# An antibody Fv against ribosomal protein uS17

The surface of bacterial uS17 that this antibody covers is a patch of strands bordered by loops. Charged side chains of both signs are scattered across it, mixed with small and hydrophobic residues. The target belongs to the small ribosomal subunit, and the binder is an Fv made of VH and VL chains.

Target sequence: MSDKAKQMLQKSGISTFVGKVISDKMDKTVVVEVTRLFKHPVYGKVVKRTKNFKVHDEGNAAIVGDVVEFKECRPISKSKHATLIKVLPKS

Starting Fv: VH: EVQLQESGAELMKPGASVKISCKATGYTYRIPIFEWIKQRPGHSLEWIGEINTVRGKIYYNEKVKGKVTFTADASSNTAYMQLSSLTSEDSAVYYCARVYTAMEYWGQGTTLTVSS VL: DIELTQSPATLSVTPGDSVSLSCRASQSDDIELHWYQQKSHESPRLLIKYDDILESGIPSRFSGSGSGTDFTLSINSVETEDFGVYFCQQSDSKPKTFGGGTKLDIK

Computed backbone of the complex, before any changes:
């Protein structure tokens, strides 16, 4: 794979997220919970943060409990700025 | 590997109805949506609509309202498209496709010929 | 409906040439575009999804770019198996729509 192709793939992958589907009730939309761990800048201990994303699921491929990869996209609606890349295999 | 097998070529008279099938096999993960696409000779691809076989949701292209009816049989993983009141403008190849994120999987196409 | 205008209608090239195919959308925003290849007597095949993501199994000589209303499919060093018709497609708005196609011919 050329350096340009690797750079393009990294650029596309920089904005990708992995999370767990917590709602699949809306048509072509899932809610995905992303949990991140990071070191608190003041206290130095590891803390957990969660954020929910409304993710476009054109194929209705994801259901609650799935782990999915998604990317940020241009606004599809006021609340939906992400689209599904794939449903990850179960571990 | 997902495979889509469509029903065979059809030769029909004007005014008749035809039902085209699309059977999915090799299904290893959830892809509930079947798409239907029309291609007349020398023309581009035209989206007819889609059916979600799990939720029952159907979308039709407004241009084909009243012409087309989608049904499905979940037990056989088969989608159907019925075309009514056939005219020569319905002569085309009809594809089914499955959407994961885009139209990743396509049937082989069903050729419909409507002639007087 | 979102109209997709592809240009040129036909592109005649020699194997080894690099080419760019254009797709322009009638609306200014919020278009994510997919690209398909159709060889004679075959079903379409997905090449690129979401503007620039290469589908698994597609050669890396294919790439997609663009945003807003202007999108490009690039083929670096065309091979003989690449001749056929290329379609862009949007799914952000119903009805889903395809461009008119660009035919890639051998010179």
């Amino acid at each position: 794979m050329s350096d340009k192709a690797k750079q393009m793939l990294q650029k596309s992958g920089i904005s990708t997220f992995v999370g767990k589907v917590i709602s699949d009730k809306m048509d072509k939309t899932v809610v995905v919970e992303v949990t991140r761990l990071f070191k608190h800048p003041v206290y130095g201990k590891v803390v957990k943060r969660t954020k929910n994303f409304k993710v476009h699921d054109e194929g209705n491929a994801a259901i609650v409990g799935d782990v999915v990869e998604f990317k940020e996209c241009r606004p599809i609606s006021k609340s939906k700025h992400a689209t599904l890349i794939k449903v990850l295999p179960k571990s | 590997e997902v495979q889509l097998q469509e029903s065979g070529a059809e030769l029909m008279k004007p005014g008749a109805s035809v039902k085209i099938s699309c059977k999915a096999t090799g299904y290893t993960y959830r892809i509930p949506i079947f798409e239907w696409i029309k291609q007349r000779p020398g023309h581009s691809l035209e989206w007819i609509g889609e059916i979600n076989t799990v939720r029952g949701k159907i979308y039709y292209n407004e241009k084909v309202k009243g012409k087309v009816t989608f049904t499905a049989d979940a037990s056989s993983n088969t989608a159907y498209m019925q075309l009514s009141s056939l005219t020569s403008e319905d002569s085309a190849v009809y594809y089914c496709a499955r959407v994961y994120t885009a139209m990743e999987y396509w049937g082989q196409g069903t050729t419909l010929t409507v002639s007087s | 409906d979102i109209e997709l205008t592809q240009s040129p209608a036909t592109l005649s090239v020699t194997p080894g040439d690099s080419v760019s195919l254009s797709c322009r959308a009638s609306q200014s925003d919020d278009i994510e575009l997919h690209w398909y290849q159709q060889k004679s007597h075959e079903s379409p095949r997905l090449l690129i999804k979401y503007d620039d993501i290469l589908e698994s199994g597609i050669p890396s000589r294919f790439s997609g770019s663009g945003s807003g209303t202007d999108f490009t499919l690039s083929i670096n060093s065309v091979e003989t198996e690449d001749f056929g018709v290329y379609f862009c497609q949007q799914s952000d708005s119903k009805p889903k729509t395809f461009g008119g196609g660009t035919k890639l011919d051998i010179k």

Every structure and every verdict on binding here comes from computation, not experiment. Each mutant carries one swap and is compared with the template, the best design up to that point. Numbering is sequential along each chain, not by an antibody scheme. Binder residues are marked VH or VL, and unmarked residues belong to the target.

## Tryptophan in place of VH Glu50

With tryptophan in place of VH Glu50, the mutant scores far below the template. The CDR-H2 glutamate forms a salt bridge with Lys28 while lying near the like charge of Glu58. The mutant cannot be placed reliably on the target, so its contacts are unknown, but a bulky indole plausibly fits badly among these charges.

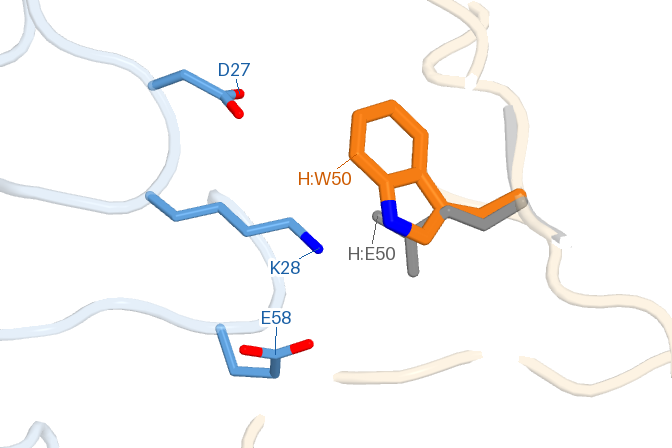
Tryptophan in place of VH Glu50, laid onto the template's pose near Asp27, Lys28 and Glu58, with the old side chain gray, the new one orange and target residues blue. Dashes in these pictures mark polar contacts in a single prediction; the text counts only contacts that most of the models share.

## Leucine in place of VH Ile33

Leucine in place of VH Ile33, in CDR-H1, scores level with the template, which is retained. Isoleucine rests against Gly59 and Asn60, whereas leucine keeps only Gly59. Either branching pattern appears to cover this loop adequately.

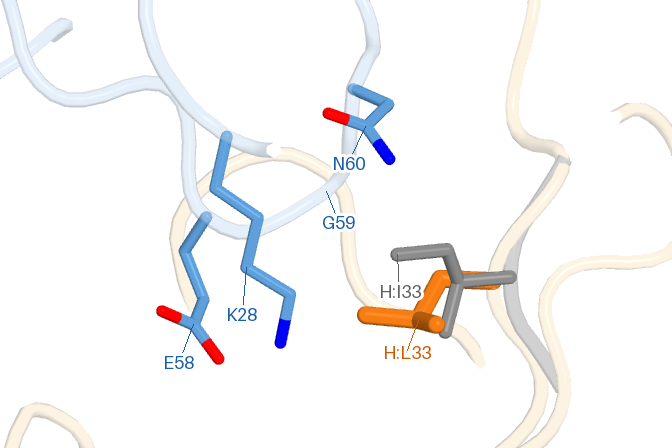
Leucine in place of VH Ile33, with Lys28, Glu58, Gly59 and Asn60.

## Aspartate in place of VL Tyr50

Putting aspartate in place of VL Tyr50 drops the score far below the template's. The CDR-L2 tyrosine lies against Lys71 and Thr83 and hydrogen-bonds to the threonine. No trustworthy pose emerges for the mutant. A short carboxylate probably cannot replace the ring's broad packing, even with a lysine nearby.

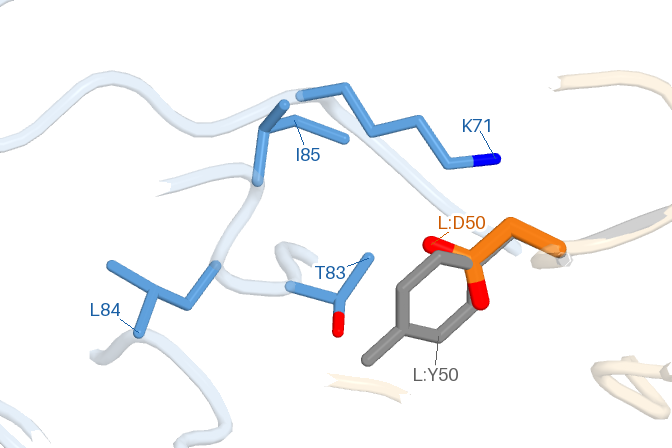
Aspartate in place of VL Tyr50, laid onto the template's pose near Lys71, Thr83, Leu84 and Ile85.

## Methionine in place of VL Glu32

Methionine in place of VL Glu32 scores above the template and succeeds it. The CDR-L1 glutamate only grazes Cys73, Arg74 and Thr83, while methionine settles against Ile76. The likely benefit is that a flexible, nonpolar chain covers a hydrophobic residue where the charge was doing little.

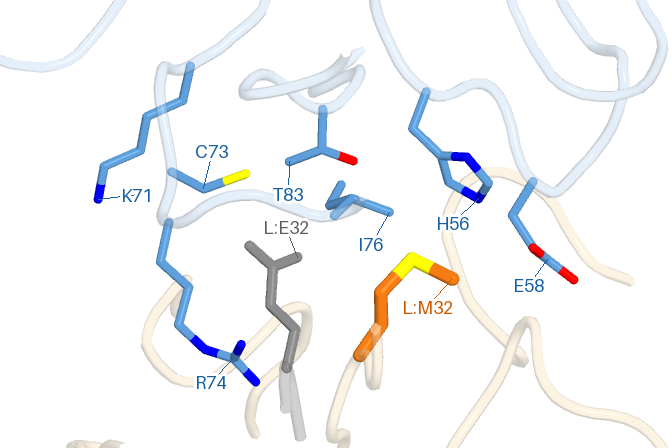
Methionine in place of VL Glu32, with target residues including Cys73, Arg74, Ile76 and Thr83.

## Isoleucine in place of VH Arg30

The mutant with isoleucine in place of VH Arg30 scores far below the template. This CDR-H1 arginine hydrogen-bonds to the backbone of Asn60 and leans on Ile63. The mutant's pose is too uncertain to read. Isoleucine is shorter and has no side-chain donor, which suggests that hydrophobicity alone is insufficient here.

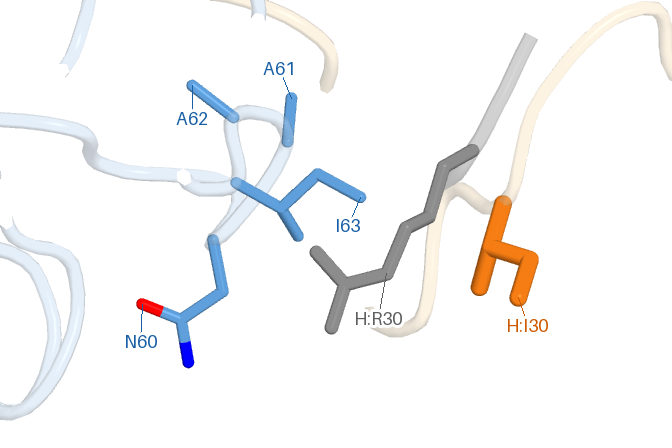
Isoleucine in place of VH Arg30, with Asn60, Ala61, Ala62 and Ile63.

## Tyrosine in place of VL Asp30

Tyrosine in place of VL Asp30 lifts the score above the template's, and this mutant is carried forward. Aspartate, in CDR-L1, contacts only Ile76. Tyrosine spreads across Pro75, Ile76, Ser77 and Lys78. Aromatic rings pack well against proline and aliphatic carbons, so wider coverage of this loop probably explains the gain.

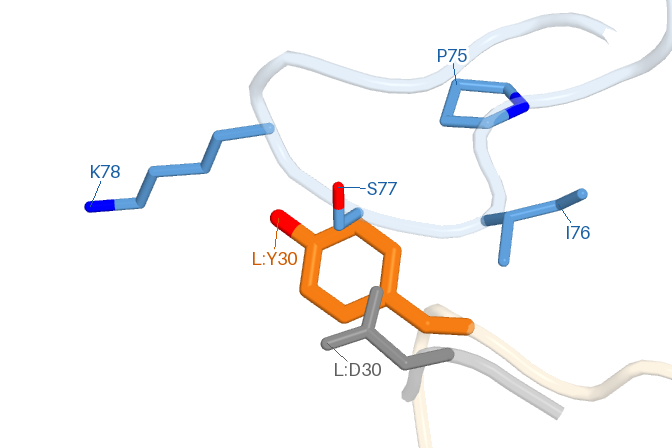
Tyrosine in place of VL Asp30, with Pro75, Ile76, Ser77 and Lys78.

## Aspartate in place of VH Glu50

Aspartate in place of VH Glu50 scores about even with the template and is not adopted. The shorter acid gives up the salt bridge and scarcely reaches Lys28. Elsewhere, the VH Tyr59 bond to Asp27 and the VL Asp52 bridge to Lys71 disappear, while VH Thr101 picks up Ile85 and VL Tyr50 picks up Ile76. The Lys28 bridge thus seems dispensable, and tryptophan's trouble more likely lies in its bulk or lack of charge.

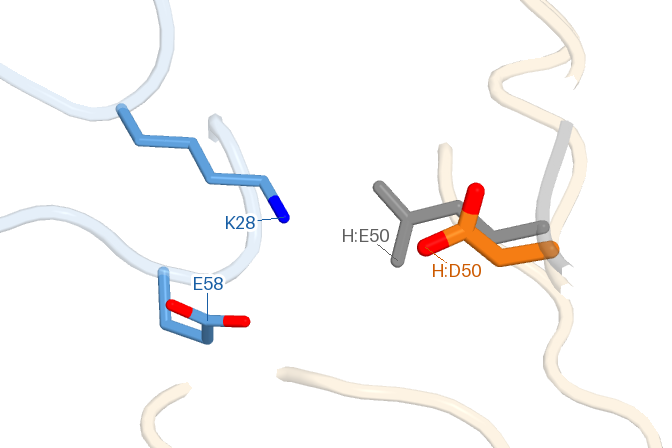
Aspartate in place of VH Glu50, with Lys28 and Glu58.

## Methionine in place of VL Ile53

With methionine in place of VL Ile53, the score holds steady and the template stands. Both side chains lie against Lys71 and Ile85 from CDR-L2, so the longer one finds nothing new.

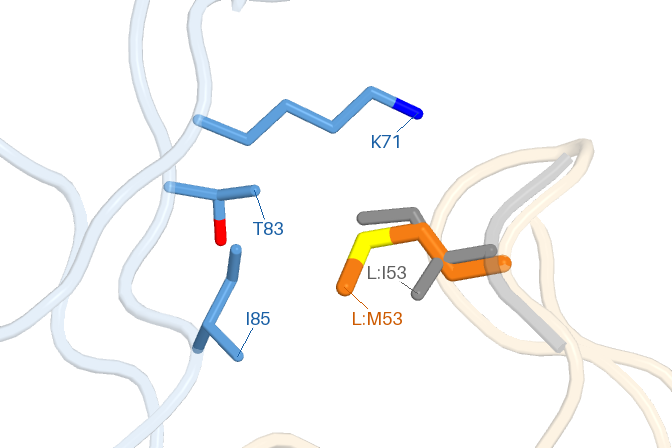
Methionine in place of VL Ile53, with Lys71, Thr83 and Ile85.

## Phenylalanine in place of VH Pro32

Phenylalanine in place of VH Pro32 roughly ties with the template, which remains. Either CDR-H1 ring contacts Asn60. In the mutant, VH Arg30 also engages Ala61 and VH Arg55 meets Asn60, while VH Ile33 loses Asn60. The contacts are redistributed without evident profit.

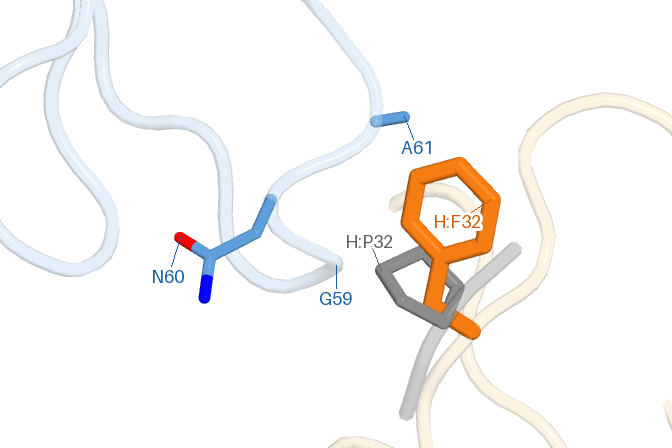
Phenylalanine in place of VH Pro32, with Gly59, Asn60 and Ala61.

## Glutamine in place of VL Ile53

The mutant with glutamine in place of VL Ile53 scores on a par with the template and is set aside. Packing against Lys71 and Ile85 gives way to a hydrogen bond with Thr83. Taken with the methionine mutant, this suggests a position that accepts either polar or nonpolar contact.

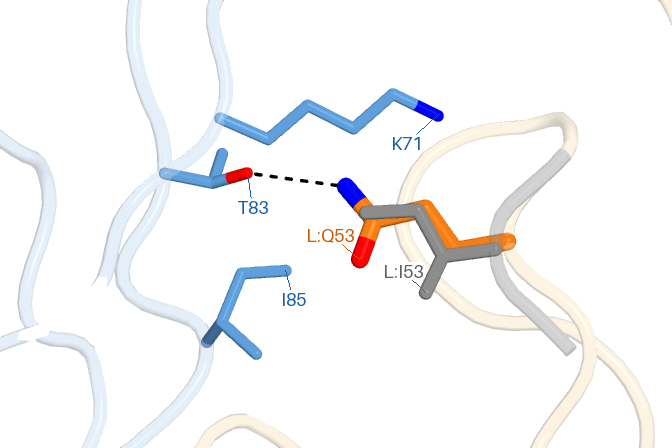
Glutamine in place of VL Ile53, with Lys71, Thr83 and Ile85.

## Aspartate in place of VL Ile31

Aspartate in place of VL Ile31 scores below the template. The CDR-L1 isoleucine hydrogen-bonds to Arg74 through its own backbone, whereas aspartate touches Cys73 and Arg74 and bonds to the arginine's backbone. Despite some new contacts elsewhere, VL Asp51 loses its salt bridge to Arg74, VL Tyr30 loses Ser77 and VL Tyr50 loses His56. The extra acid may unsettle the arrangement around the arginine.

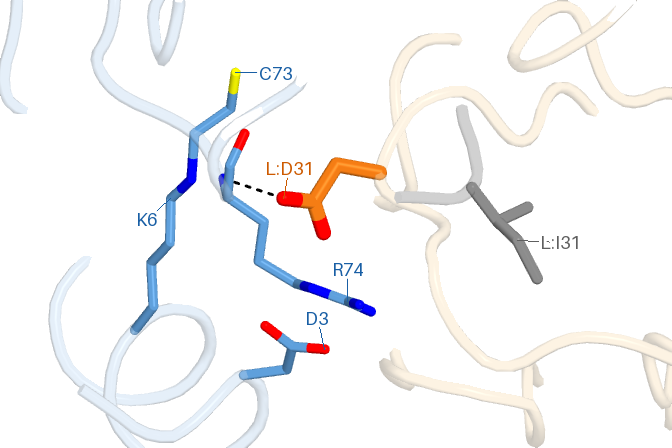
Aspartate in place of VL Ile31, with the template laid onto the mutant's pose near Cys73, Arg74, Asp3 and Lys6.

## Glutamate in place of VH Tyr100

Glutamate in place of VH Tyr100 sends the score far below the template's. The CDR-H3 tyrosine packs against Ala61 and Lys86 and hydrogen-bonds to the backbone of Val87. Glutamate retains only the main-chain bond to Gly59 and forms no bridge with Lys86. Other contacts shift too, but losing the ring and its hydroxyl is the likeliest cause.

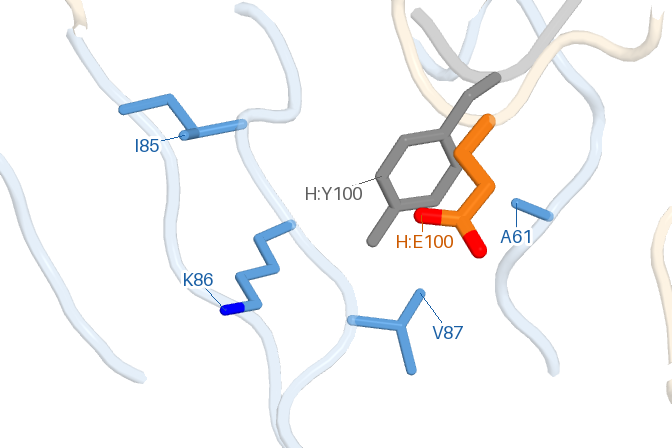
Glutamate in place of VH Tyr100, with Ala61, Ile85, Lys86 and Val87.

## Glutamate in place of VL Asp51

Glutamate in place of VL Asp51 scores much the same as the template and is not kept. Both CDR-L2 acids form a salt bridge with Arg74, while a backbone bond to that arginine passes from VL Ile31 to VL Gly68. The long, flexible arginine can apparently meet either length.

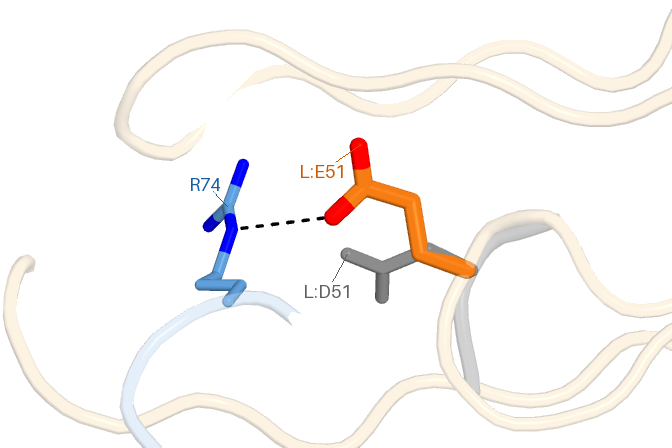
Glutamate in place of VL Asp51, with Arg74.

## Phenylalanine in place of VL Lys96

With phenylalanine in place of VL Lys96, the mutant falls below the template. The CDR-L3 lysine forms a salt bridge with Glu58, though it sits near the like charge of Lys28. Phenylalanine hardly touches either. The lost bridge seems to outweigh any relief from repulsion.

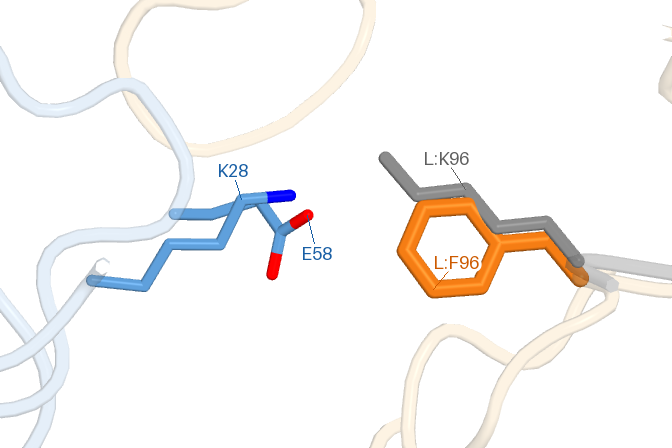
Phenylalanine in place of VL Lys96, with Lys28 and Glu58.

## Leucine in place of VH Tyr100

Leucine in place of VH Tyr100 scores far below the template. The main-chain bond to Gly59 survives, but the contacts with Ala61, Lys86 and Val87 vanish. Leucine is uncharged, so glutamate's charge is unlikely to be the whole problem at this position.

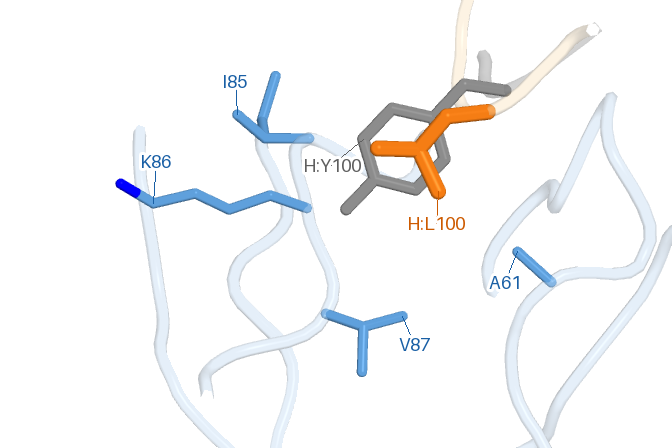
Leucine in place of VH Tyr100, with Ala61, Ile85, Lys86 and Val87.

## Isoleucine in place of VH Tyr100

The mutant with isoleucine in place of VH Tyr100 lands far below the template. It too keeps only the Gly59 bond at this position. Acidic and aliphatic replacements all forfeit the same contacts, which points to tyrosine's reach, flat ring and hydroxyl, although these mutants do not separate their contributions.

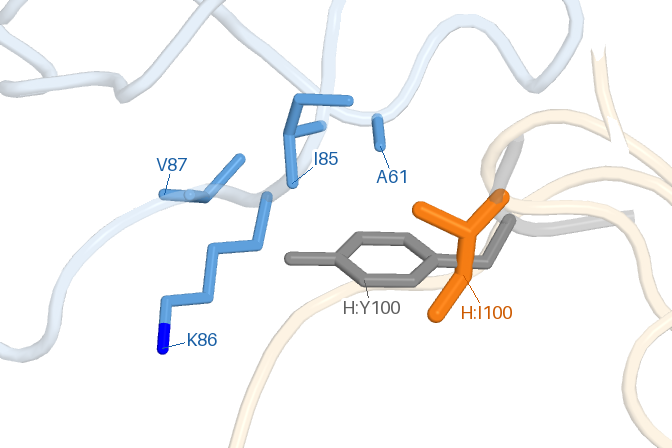
Isoleucine in place of VH Tyr100, with Ala61, Ile85, Lys86 and Val87.

## Proline in place of VL Asp92

Proline in place of VL Asp92 scores above the template and takes over. The CDR-L3 aspartate merely brushes Ile76, whereas proline packs against both His56 and Ile76. VL Met32 gives up a contact with His56 and gains Cys73 and Arg74, and the VL Ser28 backbone bonds to Arg74. A compact nonpolar ring probably suits this spot better than a carboxylate, and may also stiffen the loop.

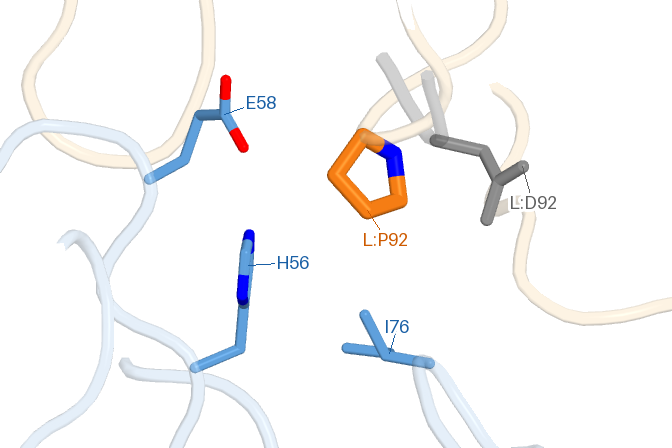
Proline in place of VL Asp92, with His56, Glu58 and Ile76.

## The resulting design

The best design combines VL Tyr30, VL Met32 and VL Pro92, with VH unchanged. It scores far above the starting Fv, and its interface is predicted with confidence.

Final Fv: VH: EVQLQESGAELMKPGASVKISCKATGYTYRIPIFEWIKQRPGHSLEWIGEINTVRGKIYYNEKVKGKVTFTADASSNTAYMQLSSLTSEDSAVYYCARVYTAMEYWGQGTTLTVSS VL: DIELTQSPATLSVTPGDSVSLSCRASQSDYIMLHWYQQKSHESPRLLIKYDDILESGIPSRFSGSGSGTDFTLSINSVETEDFGVYFCQQSPSKPKTFGGGTKLDIK

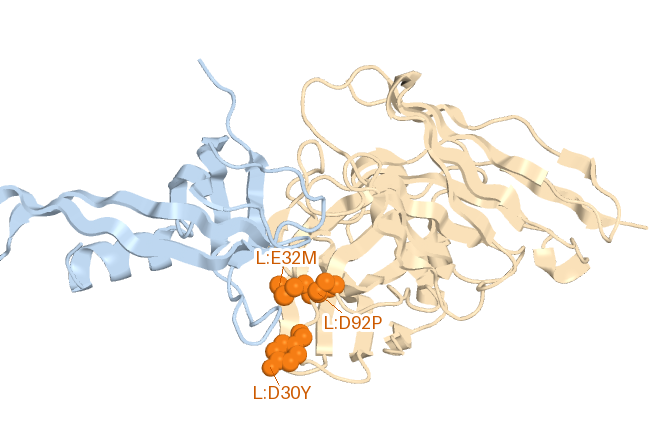
The whole final complex, with the target pale blue, the binder pale orange and the side chains that differ from the start as orange spheres.

## What this target wants from a binder

The predictions favor uncharged packing around Ile76. Each retained swap replaces an acid near that residue: an aromatic ring at VL 30 covers Pro75 to Lys78, a flexible hydrophobe at VL 32 meets Cys73, Arg74 and Ile76, and proline at VL 92 lies against His56 and Ile76.

They also favor keeping the side chains that appear to carry the interface. These are tyrosine at VH 100 for Ala61, Lys86 and Val87, tyrosine at VL 50 for Thr83, and arginine at VH 30 as a long donor to the backbone around Asn60. Charge looks useful where it has a partner, as with VL Lys96 and Glu58, or either acid at VL 51 and Arg74. VH 32, VH 33 and VL 53 tolerate the swaps tried without improving.

Predicted binding suffers from an indole at VH 50, an acid at VL 31 or VL 50, a hydrophobe replacing VH Arg30 or VL Lys96, and an acidic or aliphatic residue at VH 100. On this surface, a nearby lysine or arginine is not by itself a reason to add an acid.